The target is a YjgF-like protein from Ascomycota.

Target sequence: MSTLTYINESGAGQKHSDLCHYSQAVVLGDIIKCSGQGGWTETGELDSDDIQRQVDLAFKNVDRVLQACGLRGWEDVYAVRSYHVDMDSSYDIVVEKLKKRIPGHRPIWTALAVPKLAFPPMLIEIEVEAYHKRA

Starting nanobody, numbered sequentially along the chain: ELQLVESGGGLVQAGGSLTVSCAASGRLPDMDFLGWSRQAPGKERELVAGIYLEFFINYADTVKGRFTISRDNAKNTLYLQMNSLKPEDTAMYYCAAGKTLFLPEDDYYWGQGTQVTVSG

A model of the two together, with the target as the first chain:
Amino acid sequence: MSTLTYINESGAGQKHSDLCHYSQAVVLGDIIKCSGQGGWTETGELDSDDIQRQVDLAFKNVDRVLQACGLRGWEDVYAVRSYHVDMDSSYDIVVEKLKKRIPGHRPIWTALAVPKLAFPPMLIEIEVEAYHKRA
Amino acid sequence: ELQLVESGGGLVQAGGSLTVSCAASGRLPDMDFLGWSRQAPGKERELVAGIYLEFFINYADTVKGRFTISRDNAKNTLYLQMNSLKPEDTAMYYCAAGKTLFLPEDDYYWGQGTQVTVSG
């Protein structure tokens, strides 16, 4: 039996959790570990032809999950894994997003090319770990 | 075995609208993938809209902003609302369902198709 605290954002996050039997985040002391976020809208739309839009939405979705955990968002991220269906098209987009969204620190980062993600329209998935210093 | 029957195709003027429907003999929520594909003469079949896990939706770039996929689970019916139709949308439209997300297309349940013809 798990005594850990698992967190999902209300709405789309909770629906996805209910459908797929997983949680968006788990609390491990001062660390928040998150499952990966794809580039879907709050209503579940994925634009399989717009990698810039998927990256932008994935970054926004990471912020939403972390904020549901009581964190600021990307400011608290110390580790990033990005999973790319087409690395050549999305790697530099992620670099620019990191620079613009978190200019104040540089998390550790692993980027991987993968043949598929969980849903066929997905082009990018972003997994983060964040540090939450308790008040 | 799931049976799929499309209806609602027809002839429509360019710029017009049409809704096609797909009646299912079984429960649509049991399917991980529901979608609409189309095939014009001499062309490959093309997925135009899909619903994944009852929630995630994708549209082909050629129809984005003009077509809307939806479903009514109580009626076991999948819909495609097509607006601002163009002659290039002329095709046979097929309903498709996949039990799991990564099946080859040959393993989907397919309907017989409904013809949509856009003139002008």
């Amino acid at each position: 039996m798990s005594t850990l605290t698992y967190i999902n954002e209300s709405g789309a996050g909770q629906k996805h959790s209910d459908l797929c039997h997983y949680s968006q985040a788990v609390v491990l002391g001062d660390i928040i570990k998150c499952s990966g976020q794809g580039g879907w809208t709050e209503t579940g739309e994925l634009d399989s032809d717009d990698i810039q839009r998927q990256v932008d939405l994935a970054f926004k979705n990471v912020d939403r999950v972390l904020q549901a955990c009581g964190l600021r968002g990307w400011e608290d991220v110390y580790a990033v894994r990005s999973y790319h269906v087409d690395m050549d098209s999305s790697y530099d987009i992620v670099v620019e997003k990191l620079k613009k969204r978190i200019p104040g620190h540089r998390p550790i980062w692993t980027a991987l090319a993968v043949p598929k993600l969980a849903f066929p329209p997905m082009l990018i998935e972003i997994e983060v770990e964040a540090y939450h210093k308790r008040a | 075995e799931l049976q799929l029957v499309e209806s609602g195709g027809g002839l429509v003027q360019a710029g017009g609208s049409l809704t096609v429907s797909c009646a299912a003999s079984g429960r649509l929520p049991d399917m991980d993938f529901l979608g609409w594909s189309r095939q014009a003469p001499g062309k490959e079949r093309e997925l135009v809209a899909g619903i994944y896990l009852e929630f995630f939706i994708n549209y082909a770039d050629t129809v984005k902003g003009r077509f809307t996929i939806s479903r009514d689970n109580a009626k076991n019916t999948l819909y495609l609302q097509m607006n601002s139709l163009k002659p290039e949308d002329t095709a046979m439209y097929y309903c498709a369902a996949g039990k799991t997300l990564f099946l080859p297309e040959d393993d989907y349940y397919w309907g017989q198709g409904t013809q949509v013809t856009v003139s002008g």

All structures and effects described here come from computational prediction, and binding has not been measured.

## Trial 1: Tyr52→Val

Tyr52, in the binder's CDR2, rests against target Pro120 and Pro121. With valine in its place, the design ranks far lower than the starting nanobody, which remains the template. No reliable binding pose emerges. Proline rings stack well on aromatic faces, and valine probably cannot replace that surface.

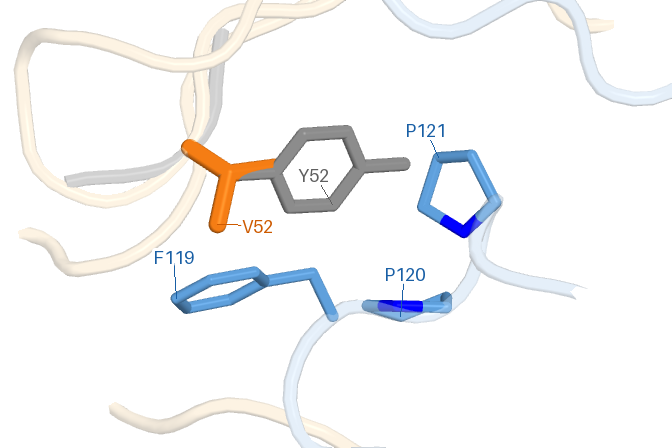
Tyr52→Val, with the old side chain in gray, the new one in orange, and target Phe119, Pro120 and Pro121 in blue. In every panel, a dashed line is a polar contact in that particular model; a bond that most other predictions lack is treated as absent in the text.

## Trial 2: Phe56→Gln

Phe56 of CDR2 sits among target His16, Trp40, Gly44, Leu46 and Phe119. The glutamine variant is expected to be a much weaker binder. Its placement is uncertain, but a polar amide plausibly suits this largely hydrophobic patch poorly.

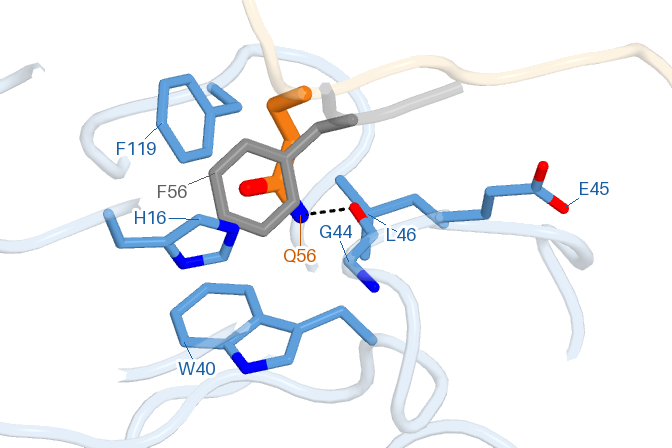
Phe56→Gln with target His16, Trp40, Leu46 and Phe119.

## Trial 3: Asn58→Arg

In CDR2, Asn58 hydrogen-bonds to the target's Leu46 backbone and Ser48, and touches Pro121. Arginine comes out behind in the prediction. The complex is poorly defined; the long, charged side chain may overshoot the partners that asparagine reaches.

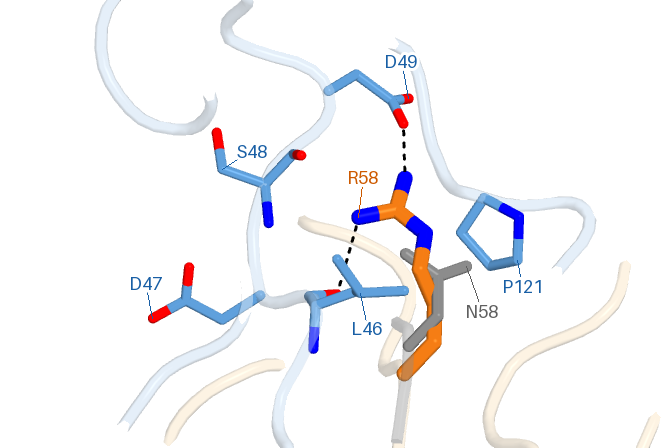
Asn58→Arg near target Leu46, Asp47, Ser48, Asp49 and Pro121.

## Trial 4: Tyr52→Ile

Isoleucine replaces the binder ring that meets target Pro120 and Pro121. This design ranks far below the template and has no dependable pose. Taken with valine, it suggests that hydrophobicity alone is insufficient here.

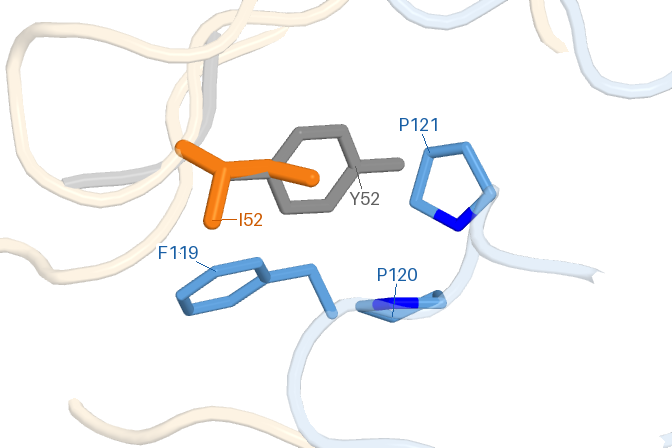
Tyr52→Ile beside target Phe119, Pro120 and Pro121.

## Trial 5: Tyr52→Thr

The same tyrosine, lying against the target's prolines, becomes a small residue that also bears a hydroxyl. Much weaker binding is predicted. The pose is unresolved, but a hydroxyl on a short side chain seems no substitute for the ring.

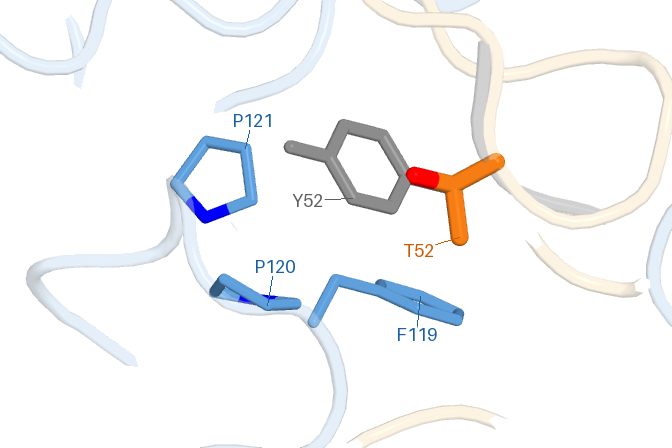
Tyr52→Thr laid onto the template's pose, with target Phe119, Pro120 and Pro121.

## Trial 6: Tyr52→Asp

This change puts a negative charge where binder Tyr52 touches target Pro120 and Pro121. The variant falls far behind in the prediction, with no settled position on the target. Aspartate probably gives up the stacking and is also costly to bury against nonpolar rings.

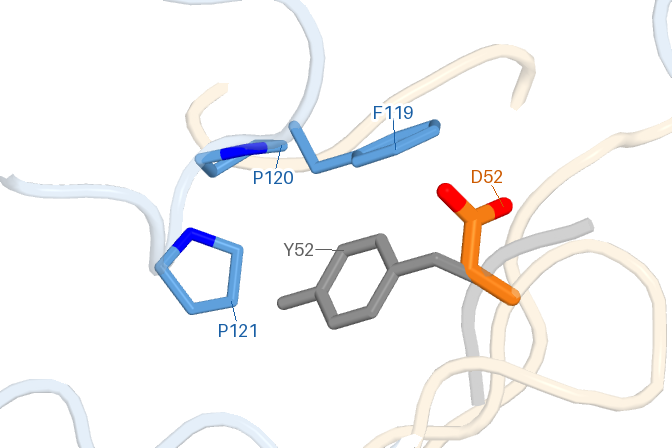
Tyr52→Asp overlaid on the template's pose, beside target Phe119, Pro120 and Pro121.

## Trial 7: Phe56→Leu

Leucine replaces the binder phenylalanine that contacts target His16, Trp40, Gly44, Leu46 and Phe119. The design ranks about the same, and the template keeps Phe56.

Leu56 still reaches target Trp40, Leu46 and Phe119, though not His16 or Gly44. Neighbouring binder Phe55 gains contact with target Trp40 and loses Lys15 and Thr43. Given the glutamine result, position 56 appears to need hydrophobic bulk more than aromaticity.

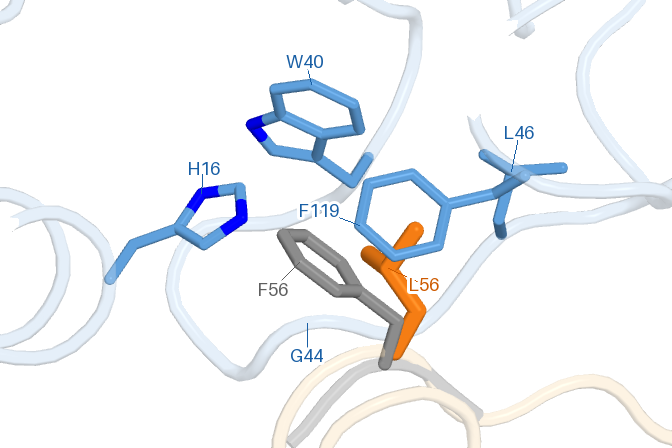
Phe56→Leu among target His16, Trp40, Gly44, Leu46 and Phe119.

## Trial 8: Ile57→Thr

Ile57 of CDR2 pairs with target Gly44 and Leu46 through hydrogen bonds between backbones. The threonine variant ranks higher and becomes the template.

Thr57 makes the same bonds, so the contacts do not explain the gain. A smaller, more polar side chain may simply sit more comfortably where the main chain does the binding.

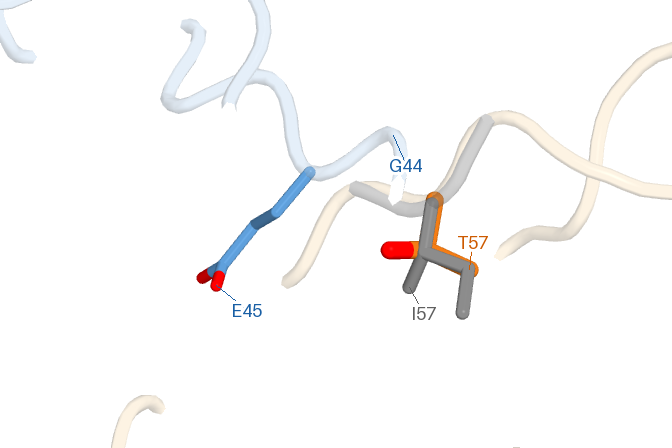
Ile57→Thr alongside target Gly44 and Glu45.

## Trial 9: Leu101→Thr

Leu101, in the binder's CDR3, leans on target Phe119. With threonine here, the design is expected to be a stronger binder, and the change joins Thr57 in the template.

Thr101 keeps the Phe119 contact and adds a hydrogen bond to the backbone of target Ala118. Binder Tyr52 now also touches target Phe119, and binder Phe102 reaches target Leu117. The gain likely reflects the new bond and a closer fit around this target loop.

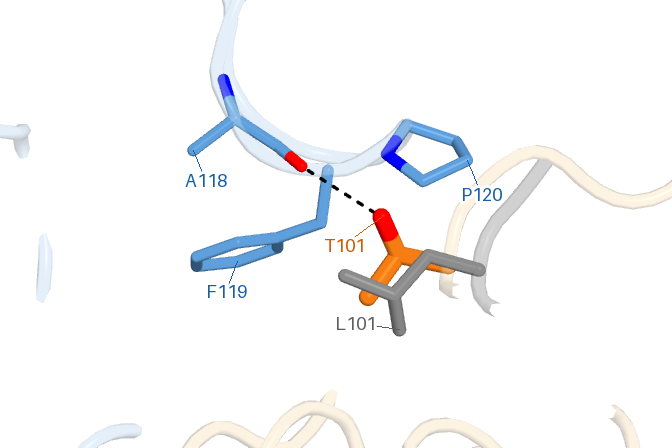
Leu101→Thr with target Ala118, Phe119 and Pro120.

## Trial 10: Tyr52→Lys

Binder Tyr52, now spanning target Phe119, Pro120 and Pro121, gives way to lysine. The result ranks far lower and cannot be placed reliably. Lysine has length, but its flexible, charged chain presumably cannot mimic a flat ring.

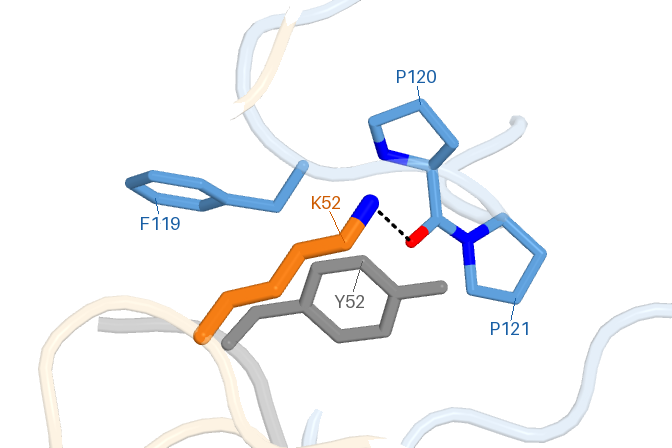
Tyr52→Lys next to target Phe119, Pro120 and Pro121.

## Trial 11: Phe102→Trp

Phe102 of CDR3 lies along the target loop from Lys116 to Pro120. Tryptophan comes out ahead in the prediction and is carried forward with Thr57 and Thr101.

Trp102 contacts target Lys116, Phe119 and Pro120, no longer touches Ala118, and hydrogen-bonds to the Leu117 backbone. The indole probably helps by combining a broad aromatic face with an NH donor, which phenylalanine's ring lacks.

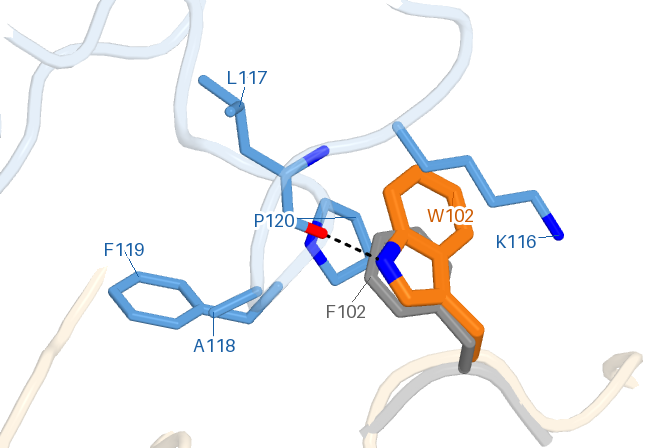
Phe102→Trp along target Lys116, Leu117, Ala118, Phe119 and Pro120.

## Trial 12: Phe56→Asn

A short amide replaces the binder ring surrounded by target His16, Trp40, Gly44, Leu46 and Phe119. The prediction puts this variant far behind the template and yields no trustworthy pose. As with glutamine, lost hydrophobic contact is the likely cause.

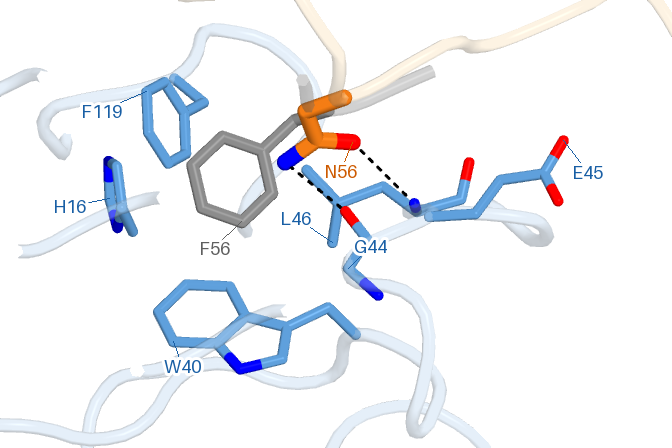
Phe56→Asn with target His16, Trp40, Leu46 and Phe119.

## Trial 13: Trp102→Leu

Binder Trp102 covers target Lys116, Phe119 and Pro120 and bonds to the Leu117 backbone. Changing it to leucine is expected to give a much weaker binder.

Leu102 touches target Lys116, Ala118 and Pro120, but loses Phe119 and the hydrogen bond. Farther away, binder Phe56 separates from target Leu46, and binder Tyr59 from target Glu45. A large aromatic residue here may therefore help seat CDR2 as well.

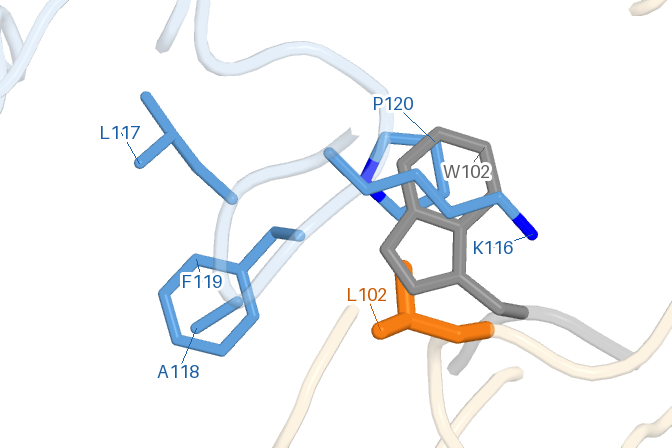
Trp102→Leu beside target Lys116, Leu117, Ala118, Phe119 and Pro120.

## Trial 14: Thr57→Ser

Serine removes a methyl group from binder Thr57, whose main chain pairs with target Gly44 and Leu46. Predicted binding is essentially unchanged, and Thr57 stays. The backbone bonds persist, suggesting that side-chain branching is dispensable.

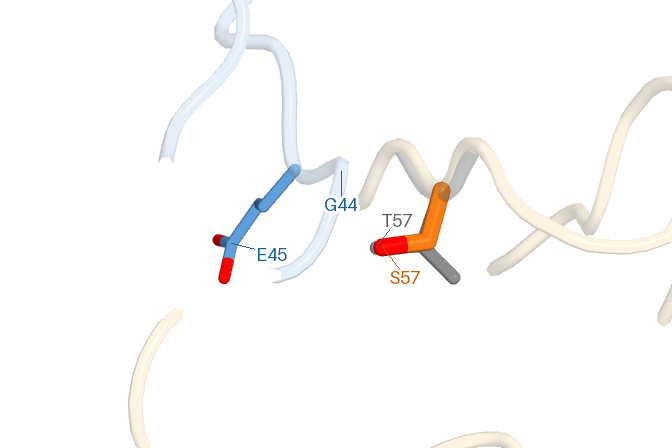
Thr57→Ser alongside target Gly44 and Glu45.

## Trial 15: Glu54→Met

In the template, Glu54 of CDR2 touches Leu19 on a target helix. Methionine ranks about level and is not adopted. It keeps the Leu19 contact, so the charge at this position seems to matter little.

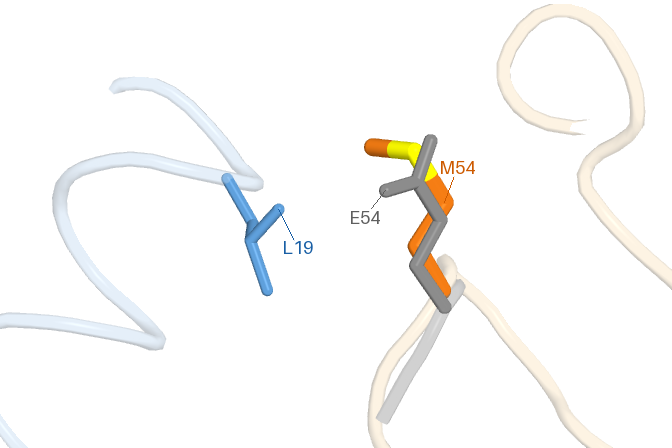
Glu54→Met next to target Leu19.

## Trial 16: Asn58→Ser

Serine shortens binder residue 58, which bonds to the target's Leu46 backbone and Ser48 and contacts Pro121. Neither design comes out clearly ahead in the prediction, so Asn58 remains.

Ser58 retains the Leu46 bond and the Pro121 contact but loses the bond to Ser48. That bond appears optional, provided a compact polar side chain still reaches the target backbone.

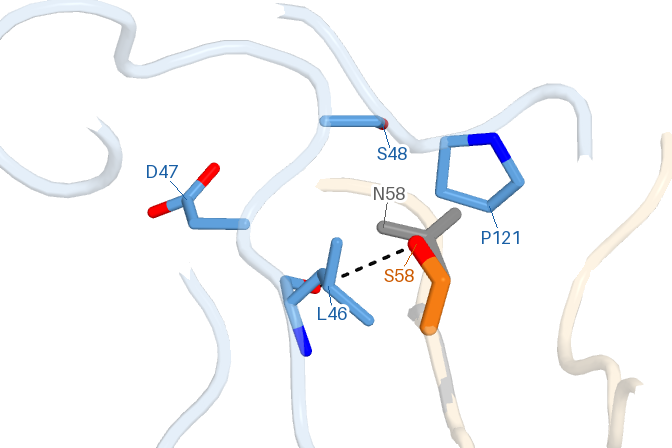
Asn58→Ser near target Leu46, Asp47, Ser48 and Pro121.

## Trial 17: Tyr52→Trp

Tryptophan enlarges the binder ring that lies over target Phe119, Pro120 and Pro121. The variant is expected to bind about as well as the template, which keeps Tyr52. Trp52 meets the same target residues, supporting the inference that an aromatic face matters more than tyrosine's hydroxyl.

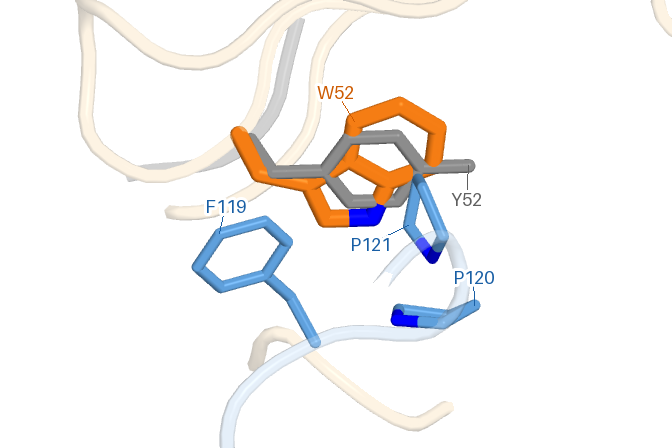
Tyr52→Trp with target Phe119, Pro120 and Pro121.

## Final design

The best design carries Ile57→Thr + Leu101→Thr + Phe102→Trp. It ranks far higher than the starting nanobody, and its interface is predicted with confidence.

Final sequence: ELQLVESGGGLVQAGGSLTVSCAASGRLPDMDFLGWSRQAPGKERELVAGIYLEFFTNYADTVKGRFTISRDNAKNTLYLQMNSLKPEDTAMYYCAAGKTTWLPEDDYYWGQGTQVTVSG

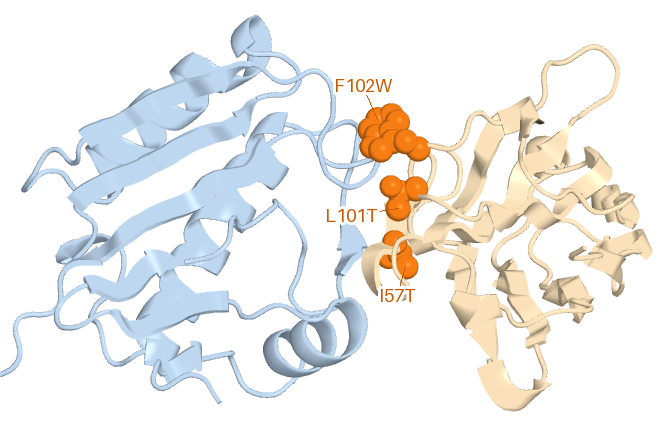
The final complex, with the target in pale blue, the binder in pale orange and the side chains that differ from the start as orange spheres.

## What the predictions favor

Around the target's Lys116–Pro121 loop, the predictions favor large aromatic binder residues: tyrosine or tryptophan at 52, and tryptophan at 102. They also favor side chains that keep nonpolar contact while hydrogen-bonding to the loop's backbone, as Thr101 and Trp102 do.

Binder position 56 fares best with a hydrophobic residue, phenylalanine or leucine, against target Trp40, Leu46 and Phe119. Along the target's Gly44–Leu46 strand, compact polar residues are preferred: threonine or serine at 57, where the backbones pair, and asparagine or serine at 58. Position 54 accepts either glutamate or methionine.

The changes to avoid, according to the predictions, are non-aromatic residues at 52, polar amides at 56, arginine at 58 and leucine at 102.